The target is a histone acetyltransferase from Saccharomycetales.

Target sequence: MSEYGVLAERNIERVSFGDYDFNTWYGNGAYFSPGSSDLGVDCCISGRRKSAPVRAPHFWLDCLYVCDFCFKYSTDRALMAQHRAICPLNKAYPPLGTLVYADSKSRRVIKRIRGFRHELFCQNLALFGKLFLDDKSVYYNVDAFDFYVVYAPETNHDAGERARLKPMGFFSKEVNAWDEDNNLACICVFPPFQRLRLGSLLVEFSYALARVTPGQARSGPEFPLSPFGQATYLRFWAKRLAFVIWNDFSTAESVSLRDLADKTGFRKDDCLLALEYMGVLFEAEEVILERRALRGWCDANNVDPTVLATSLDPAGILF

Starting minibinder sequence: DLKELKKELTKYFEKIAETQGKSKDPKSSADLFRYIKIFEKLQKEYKKYKKKEWKELFGIDDDD

Predicted starting complex, target first:
């Protein structure tokens, strides 16, 4: 299937995801039958459909209903409600995959869910993520990927109460990558859960995973990045570089790009992108350390370079 | 006791990161494997310590 899932225009206006209703950002033709605007597979309906889906102007479908436990989807609100009530994954704690991160203070967990083991879940997750990822290919074959899904409670209840954990975002990683310096293929934080530092948690975790992976002393994401991914990574790289320059090279007038890459675990090209973003001067592979410029960027971006503020608690890592 | 265990976990996580950047050196390779082993042992201890809390807070039914 050539051009599977790739569309220039949005084809679904909004999604209903648990208790949230929000707009899609990008189109996804993979939800639909080939050569048609009819939903190809409705996960909640078997057999003949009784009514046509409601269409908004300019869209093939006005709302796609998506289960916030398993990512199965339907055009029928009532049938999705019935499915959610009996969904096998409708548990307070998400039952699929392996726990690889848990932090009691932030009340966040990350589950690794293997594409080859949970193909339907991972396929539906990838389809959903495509609605918020610019021009990414749809995963025809998810079995080459592991999916790292972040779960957290939707509401802040008393700290002692058991929370119902919901998926809020994910990143994917190719299991047997020939390119050994890629620590992340795609990253997606679902729109209602943005600005909760879940993106930074997922990025930090992807680097932590690379840290214990032989051959990934320097690593980074697969390019191209979505606009959301690019903003997330540039801020992450810049904050880490500012910290390293300020603390580990405090008296130097210059530092090599190689030394920065070695200290951070970043690829040299990723360091260059971040240095350019920060406005820090460099010539070839030599970074000129003007502390006023570095301080200026830090102040403008509300960054304290004397401390390494992180979303990841290393004690929570379980891989 | 938990505070100290958490401090040790962070310490060895950082040691692994530093040592991996120098993995071409034979001494660094030996240190790397040793630090990973220590980190894994600390994680096992931390997991035991947190098991009850995680079950109560997250509902984790640990089948390990």
């Amino acid at each position: 299937m050539s051009e599977y899932g790739v569309l220039a225009e949005r084809n679904i206006e909004r999604v209903s995801f648990g208790d949230y209703d929000f707009n899609t950002w990008y189109g996804n033709g993979a939800y639909f039958s080939p050569g048609s605007s009819d939903l190809g597979v409705d996960c909640c309906i078997s057999g003949r459909r009784k009514s046509a889906p409601v269409r908004a102007p300019h869209f093939w479908l006005d709302c796609l209903y998506v289960c916030d436990f398993c990512f199965k989807y339907s055009t029928d609100r009532a049938l999705m409600a019935q499915h959610r009530a009996i969904c096998p994954l409708n548990k307070a704690y998400p039952p699929l995959g392996t726990l690889v991160y848990a932090d009691s203070k932030s009340r966040r967990v990350i589950k690794r869910i293997r594409g080859f083991r949970h193909e339907l879940f991972c396929q539906n997750l990838a389809l959903f993520g495509k609605l918020f990822l610019d021009d990414k290919s749809v995963y025809y074959n998810v079995d080459a990927f592991d999916f790292y899904v972040v779960y957290a409670p939707e509401t802040n209840h008393d700290a002692g109460e058991r929370a119902r954990l919901k998926p809020m975002g994910f990143f994917s990683k190719e299991v047997n990558a020939w390119d050994e310096d890629n620590n992340l293929a795609c990253i997606c934080v679902f729109p209602p859960f943005q600005r909760l530092r879940l993106g930074s948690l997922l990025v930090e975790f992807s680097y932590a995973l690379a840290r214990v992976t032989p051959g990934q002393a320097r690593s980074g994401p697969e390019f191209p990045l979505s606009p959301f991914g690019q903003a997330t990574y540039l801020r992450f790289w810049a904050k880490r570089l500012a910290f390293v320059i300020w603390n580990d090279f405090s008296t130097a007038e210059s530092v090599s790009l190689r030394d920065l890459a070695d200290k951070t675990g970043f690829r040299k090209d990723d360091c260059l992108l971040a240095l350019e973003y920060m406005g820090v001067l460099f010539e070839a592979e030599e970074v000129i350390l003007e502390r006023r410029a570095l301080r200026g960027w830090c102040d403008a971006n509300n960054v304290d370079p004397t401390v390494l503020a992180t979303s990841l608690d290393p004690a929570g890592i379980l891989f | 006791d938990l505070k100290e265990l958490k401090k040790e976990l962070t310490k060895y996580f950082e040691k692994i990161a530093e040592t991996q950047g120098k993995s071409k050196d034979p001494k660094s390779s030996a240190d790397l494997f040793r630090y990973i082993k220590i980190f894994e042992k600390l994680q096992k201890e931390y997991k035991k310590y947190k098991k009850k809390e995680w079950k109560e807070l997250f509902g984790i039914d640990d089948d390990d």

All structures and effects described here are computed predictions and may not reflect real binding.

## Positions 13 and 20

Binder F13 rests against target A208, P314 and I317, while binder Q20 hydrogen-bonds to the target backbone at A210 and R211. Before we order F to K at position 13 with Q to A at position 20, does the pair hurt binding?

Yes, predicted binding suffers, and the starting design remains the parent, our best so far. The variant has no reliable placement, plausibly because it loses both a hydrophobic ring and a hydrogen-bonding amide.

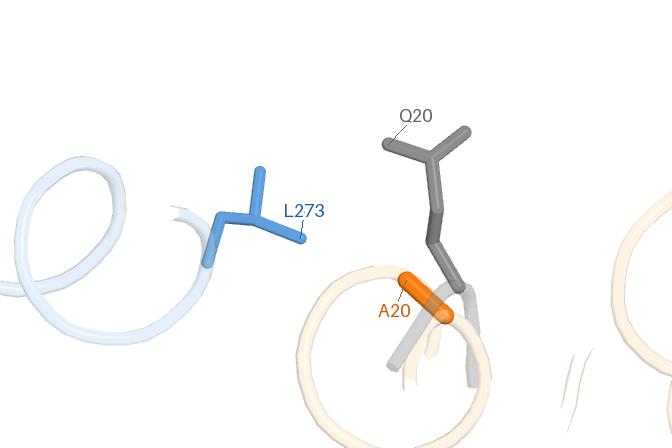
Q to A at position 20 is overlaid near target L273, with the old side chain gray, the new one orange and the target blue. Throughout, dashed lines are the polar contacts of just the one model drawn; a bond that most other predictions lack is treated as absent in the text.

## Position 36

Binder I36, in the second helix, makes no steady target contact. How is binding affected by I to L at position 36?

Positively, in the prediction, and this variant becomes the parent. L36 reaches target V212, probably because leucine branches farther from the backbone.

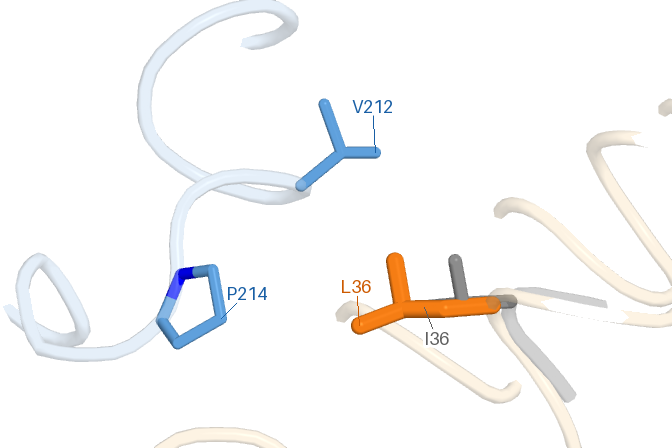
I to L at position 36, with target V212 and P214.

## Position 9

Binder L9, in the first helix, sits against target A315. Is binding preserved with L to F at position 9?

No, predicted binding is greatly reduced, so the parent stays. No dependable complex emerges, and the ring may be too bulky for this spot.

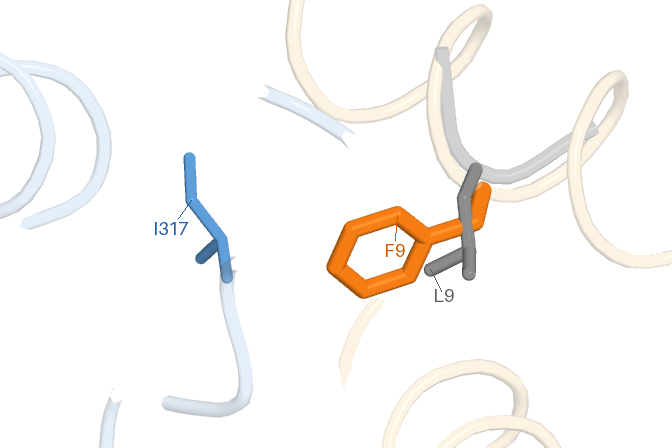
L to F at position 9, overlaid near target I317.

## Positions 16 and 20

Binder I16 touches target V212, and binder Q20 hydrogen-bonds to the nearby target backbone. Could I to E at position 16 with Q to V at position 20 boost binding?

No, the pair is expected to reduce it sharply, and we keep the parent. The variant cannot be placed with confidence. A charge beside a hydrophobic residue could be responsible, as could valine's inability to make side-chain hydrogen bonds.

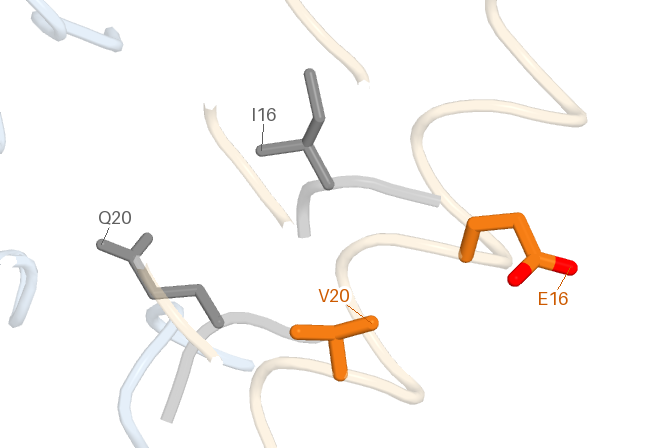
I to E at position 16 and Q to V at position 20, overlaid with no target residue close enough to draw.

## Positions 40 and 50

In the binder's second helix, E40 has no steady target contact and K50 only grazes target S104. Does E to K at position 40 with K to L at position 50 enhance binding?

Yes, predicted binding improves greatly, and both substitutions carry forward. L50 settles against target S104, while K40 still has no steady partner. The binder shifts: its E14 gains a salt bridge to target R211, its K6 and T10 add contacts, and its Q20 loses some. Leucine may suit this surface better than a charged lysine, but neither substitution is tested alone.

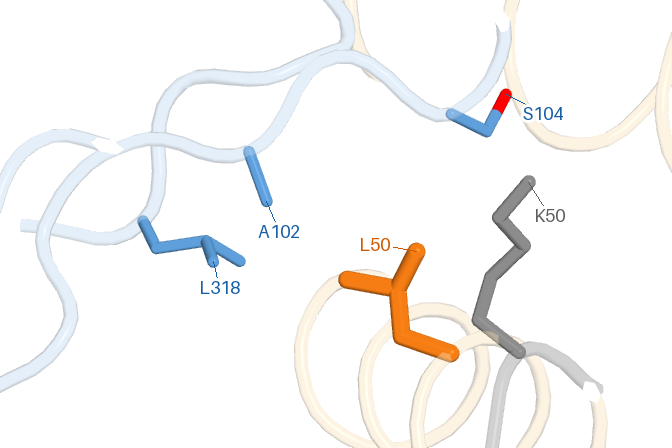
K to L at position 50, overlaid near target A102, S104 and L318.

## Position 14

Binder E14 now pairs with target R211. Does E to F at position 14 retain, exceed or fall short of the parent's binding?

It roughly retains it in the prediction, so the parent is unchanged. F14 lies against target P314, and binder A17 and Q20 gain hydrogen bonds to target R211, perhaps offsetting the lost salt bridge.

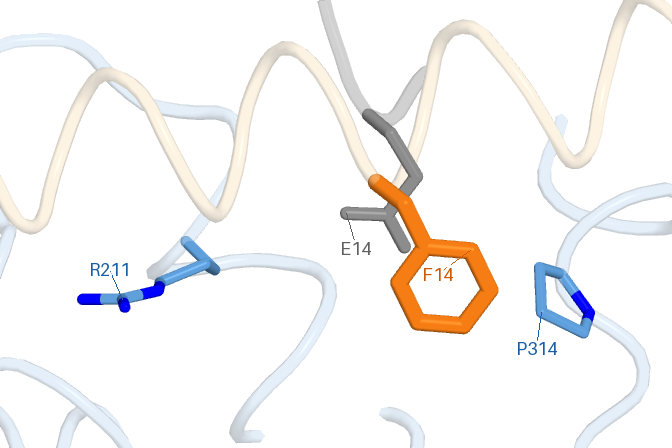
E to F at position 14, with target R211 and P314.

## Positions 13 and 50

Binder F13 nestles among target A208, V212, I317 and F319, and binder L50 meets target S104. Would F to Y at position 13 with L to Y at position 50 hurt binding?

Yes, predicted binding suffers badly, and the parent stands. No trustworthy arrangement is found. A hydroxyl in the hydrophobic pocket or extra bulk at position 50 could explain the loss.

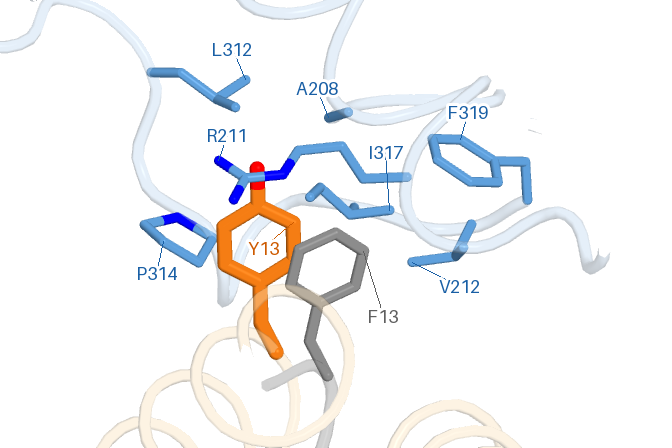
F to Y at position 13, with target A208, R211, V212, L312, P314, I317 and F319.

## Positions 14 and 43

Binder E14 forms its salt bridge with target R211, while binder Q43 hydrogen-bonds to the backbone of target I317 and F319. How is binding affected by E to D at position 14 with Q to L at position 43?

Very negatively, by prediction, and neither is kept. The binder's placement becomes uncertain. Since position 14 tolerates losing its charge, suspicion falls mainly on the missing Q43 hydrogen bonds.

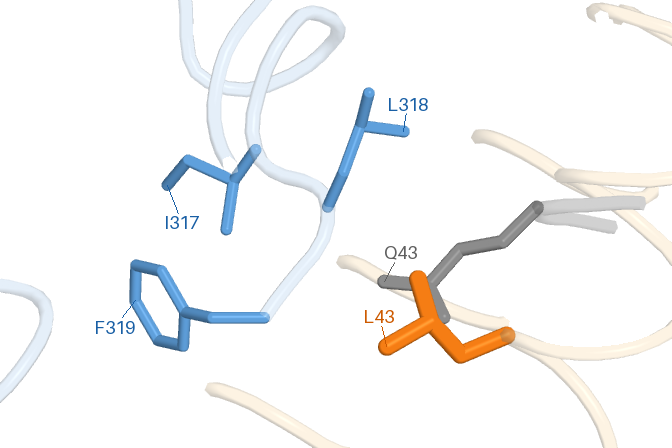
Q to L at position 43, with target I317, L318 and F319.

## Positions 43 and 57

Binder Q43 also leans on target L318, and binder L57 touches target R107. Is binding preserved with Q to M at position 43 and L to Y at position 57?

No, computed binding drops steeply, and the parent stays. There is no reliable complex to inspect. Methionine has roughly glutamine's reach without its amide, which may matter, though the tyrosine could also contribute.

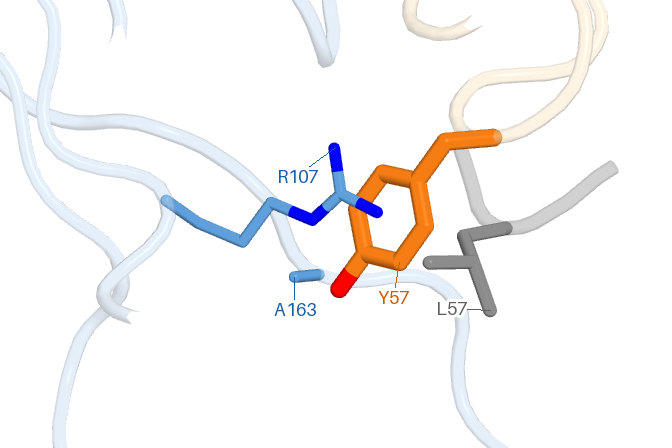
L to Y at position 57, with target R107 and A163.

## Positions 9 and 57

Binder L9 and L57 contact target A315 and R107, respectively. Could L to Y at position 9 with L to D at position 57 boost binding?

No, predicted binding is much weaker, and both are dropped. Aspartate could in principle pair with arginine, but no convincing complex forms. A ring at position 9 is again a suspect.

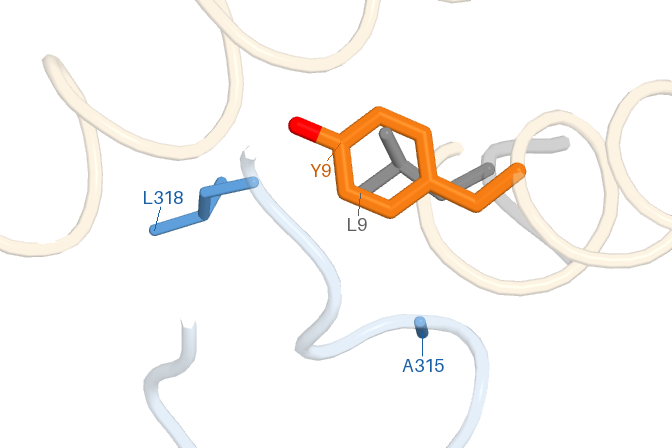
L to Y at position 9, with target A315 and L318.

## Position 43

Binder Q43 holds the target backbone at I317 and F319. Does Q to F at position 43 enhance binding?

No, it greatly reduces modelled binding, so we keep the parent. Placement is again unreliable. Leucine, methionine and phenylalanine all lack the amide, suggesting that hydrophobic contact cannot replace these hydrogen bonds.

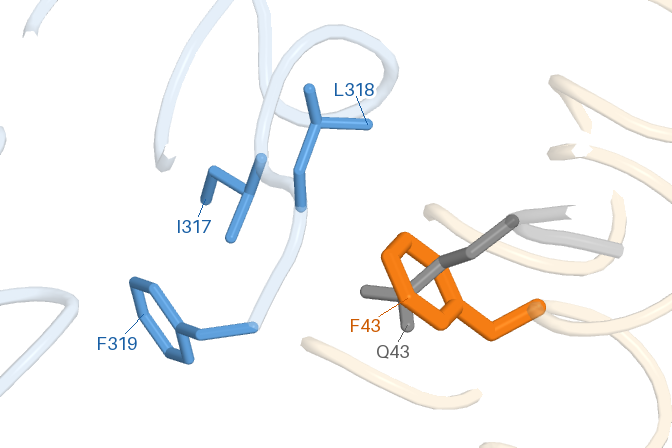
Q to F at position 43, with target I317, L318 and F319.

## Positions 14 and 62

Binder E14 pairs with target R211, while D62, in the binder's tail, has no steady partner. Does E to F at position 14 with D to L at position 62 retain, exceed or fall short of the parent's binding?

It is predicted to exceed it, and becomes the parent. The binder shifts, with F14 against target P314 and L62 against target Y93 and L99. Because F14 alone is about neutral, the gain likely comes from the tail's new hydrophobic contact, possibly helped by F14.

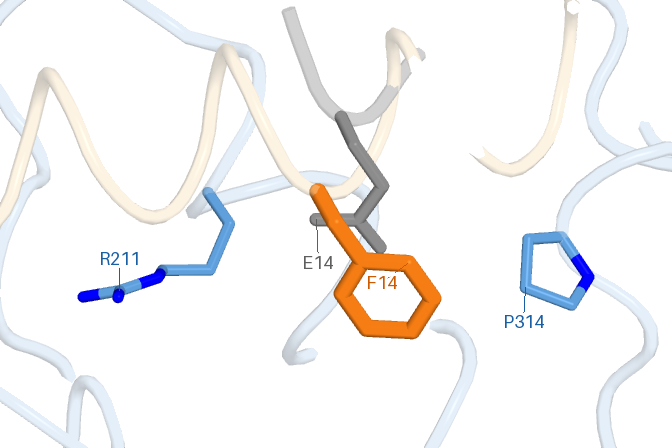
E to F at position 14, with target R211 and P314.

## Position 62

Binder L62 now covers target Y93 and L99. Before we order L to I at position 62, does it hurt binding?

No, the prediction is essentially neutral, and leucine stays. Isoleucine touches the same pair while some contacts elsewhere change, so this patch seems to accept either shape.

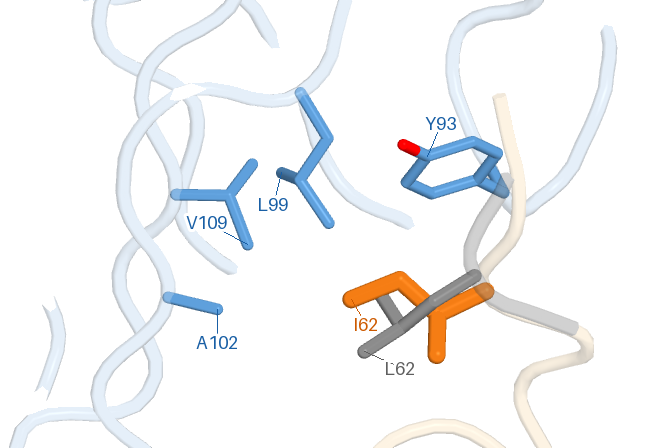
L to I at position 62, with target Y93, L99, A102 and V109.

## Positions 9 and 10

Binder L9 meets target A315, and binder T10 meets target P314. How is binding affected by L to F at position 9 with T to W at position 10?

Very negatively, according to the prediction, and the parent stands. Both rings reach target P314, and F9 keeps the A315 contact, but binder F14 and L32 lose touch with target P314 and P214, respectively. Crowding is plausible, and F9 alone is already unfavorable in an earlier parent.

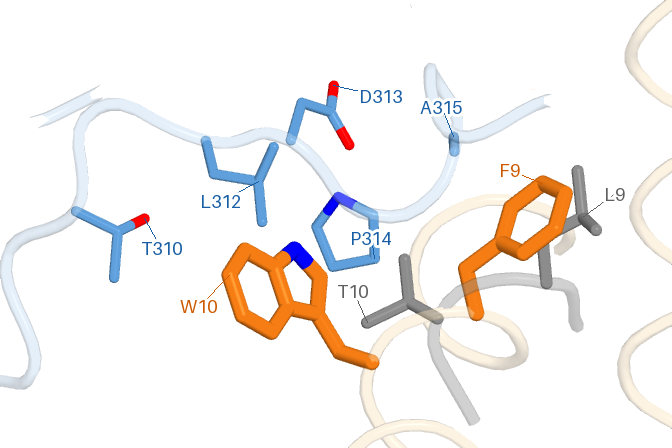
L to F at position 9 and T to W at position 10, with target T310, L312, D313, P314 and A315.

## What the predictions favor

The best design carries L36, K40, L50, F14 and L62. It is predicted to bind far better than the start, with a confidently modelled interface.

Final sequence: DLKELKKELTKYFFKIAETQGKSKDPKSSADLFRYLKIFKKLQKEYKKYLKKEWKELFGIDLDD

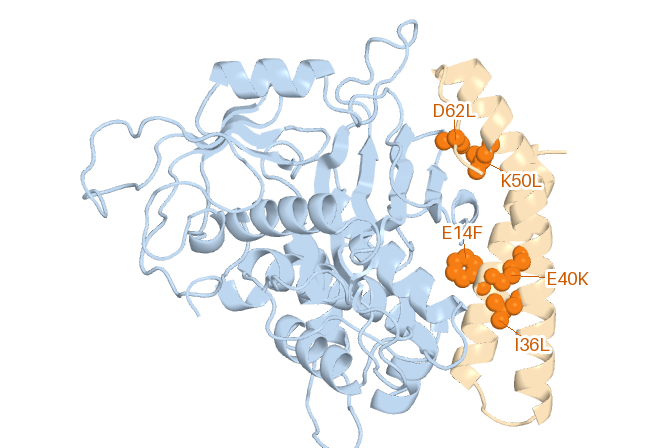
The final complex, with the target pale blue, the binder pale orange and side chains that differ from the start as orange spheres.

The predictions favor hydrophobic packing anchored by hydrogen bonds to the target backbone. In the binder's first helix, that means leucine at 9 against target A315, phenylalanine at 13 in the pocket around target A208 and I317, isoleucine at 16 against target V212, and glutamine at 20. The evidence for the last three comes from paired substitutions. Position 14 accepts glutamate or phenylalanine.

In the second helix, they favor leucine at 36 against target V212 and P214, glutamine at 43 bonding to the target's C-terminal backbone, and leucine at 50, tested together with lysine at 40. In the tail, leucine or isoleucine at 62 suits target Y93 and L99.

They argue against rings at binder position 9 and hydrophobic replacements for Q43 and, less certainly, against charge at 13 or 16, tyrosine at 13 or 50, and removing the amide at 20.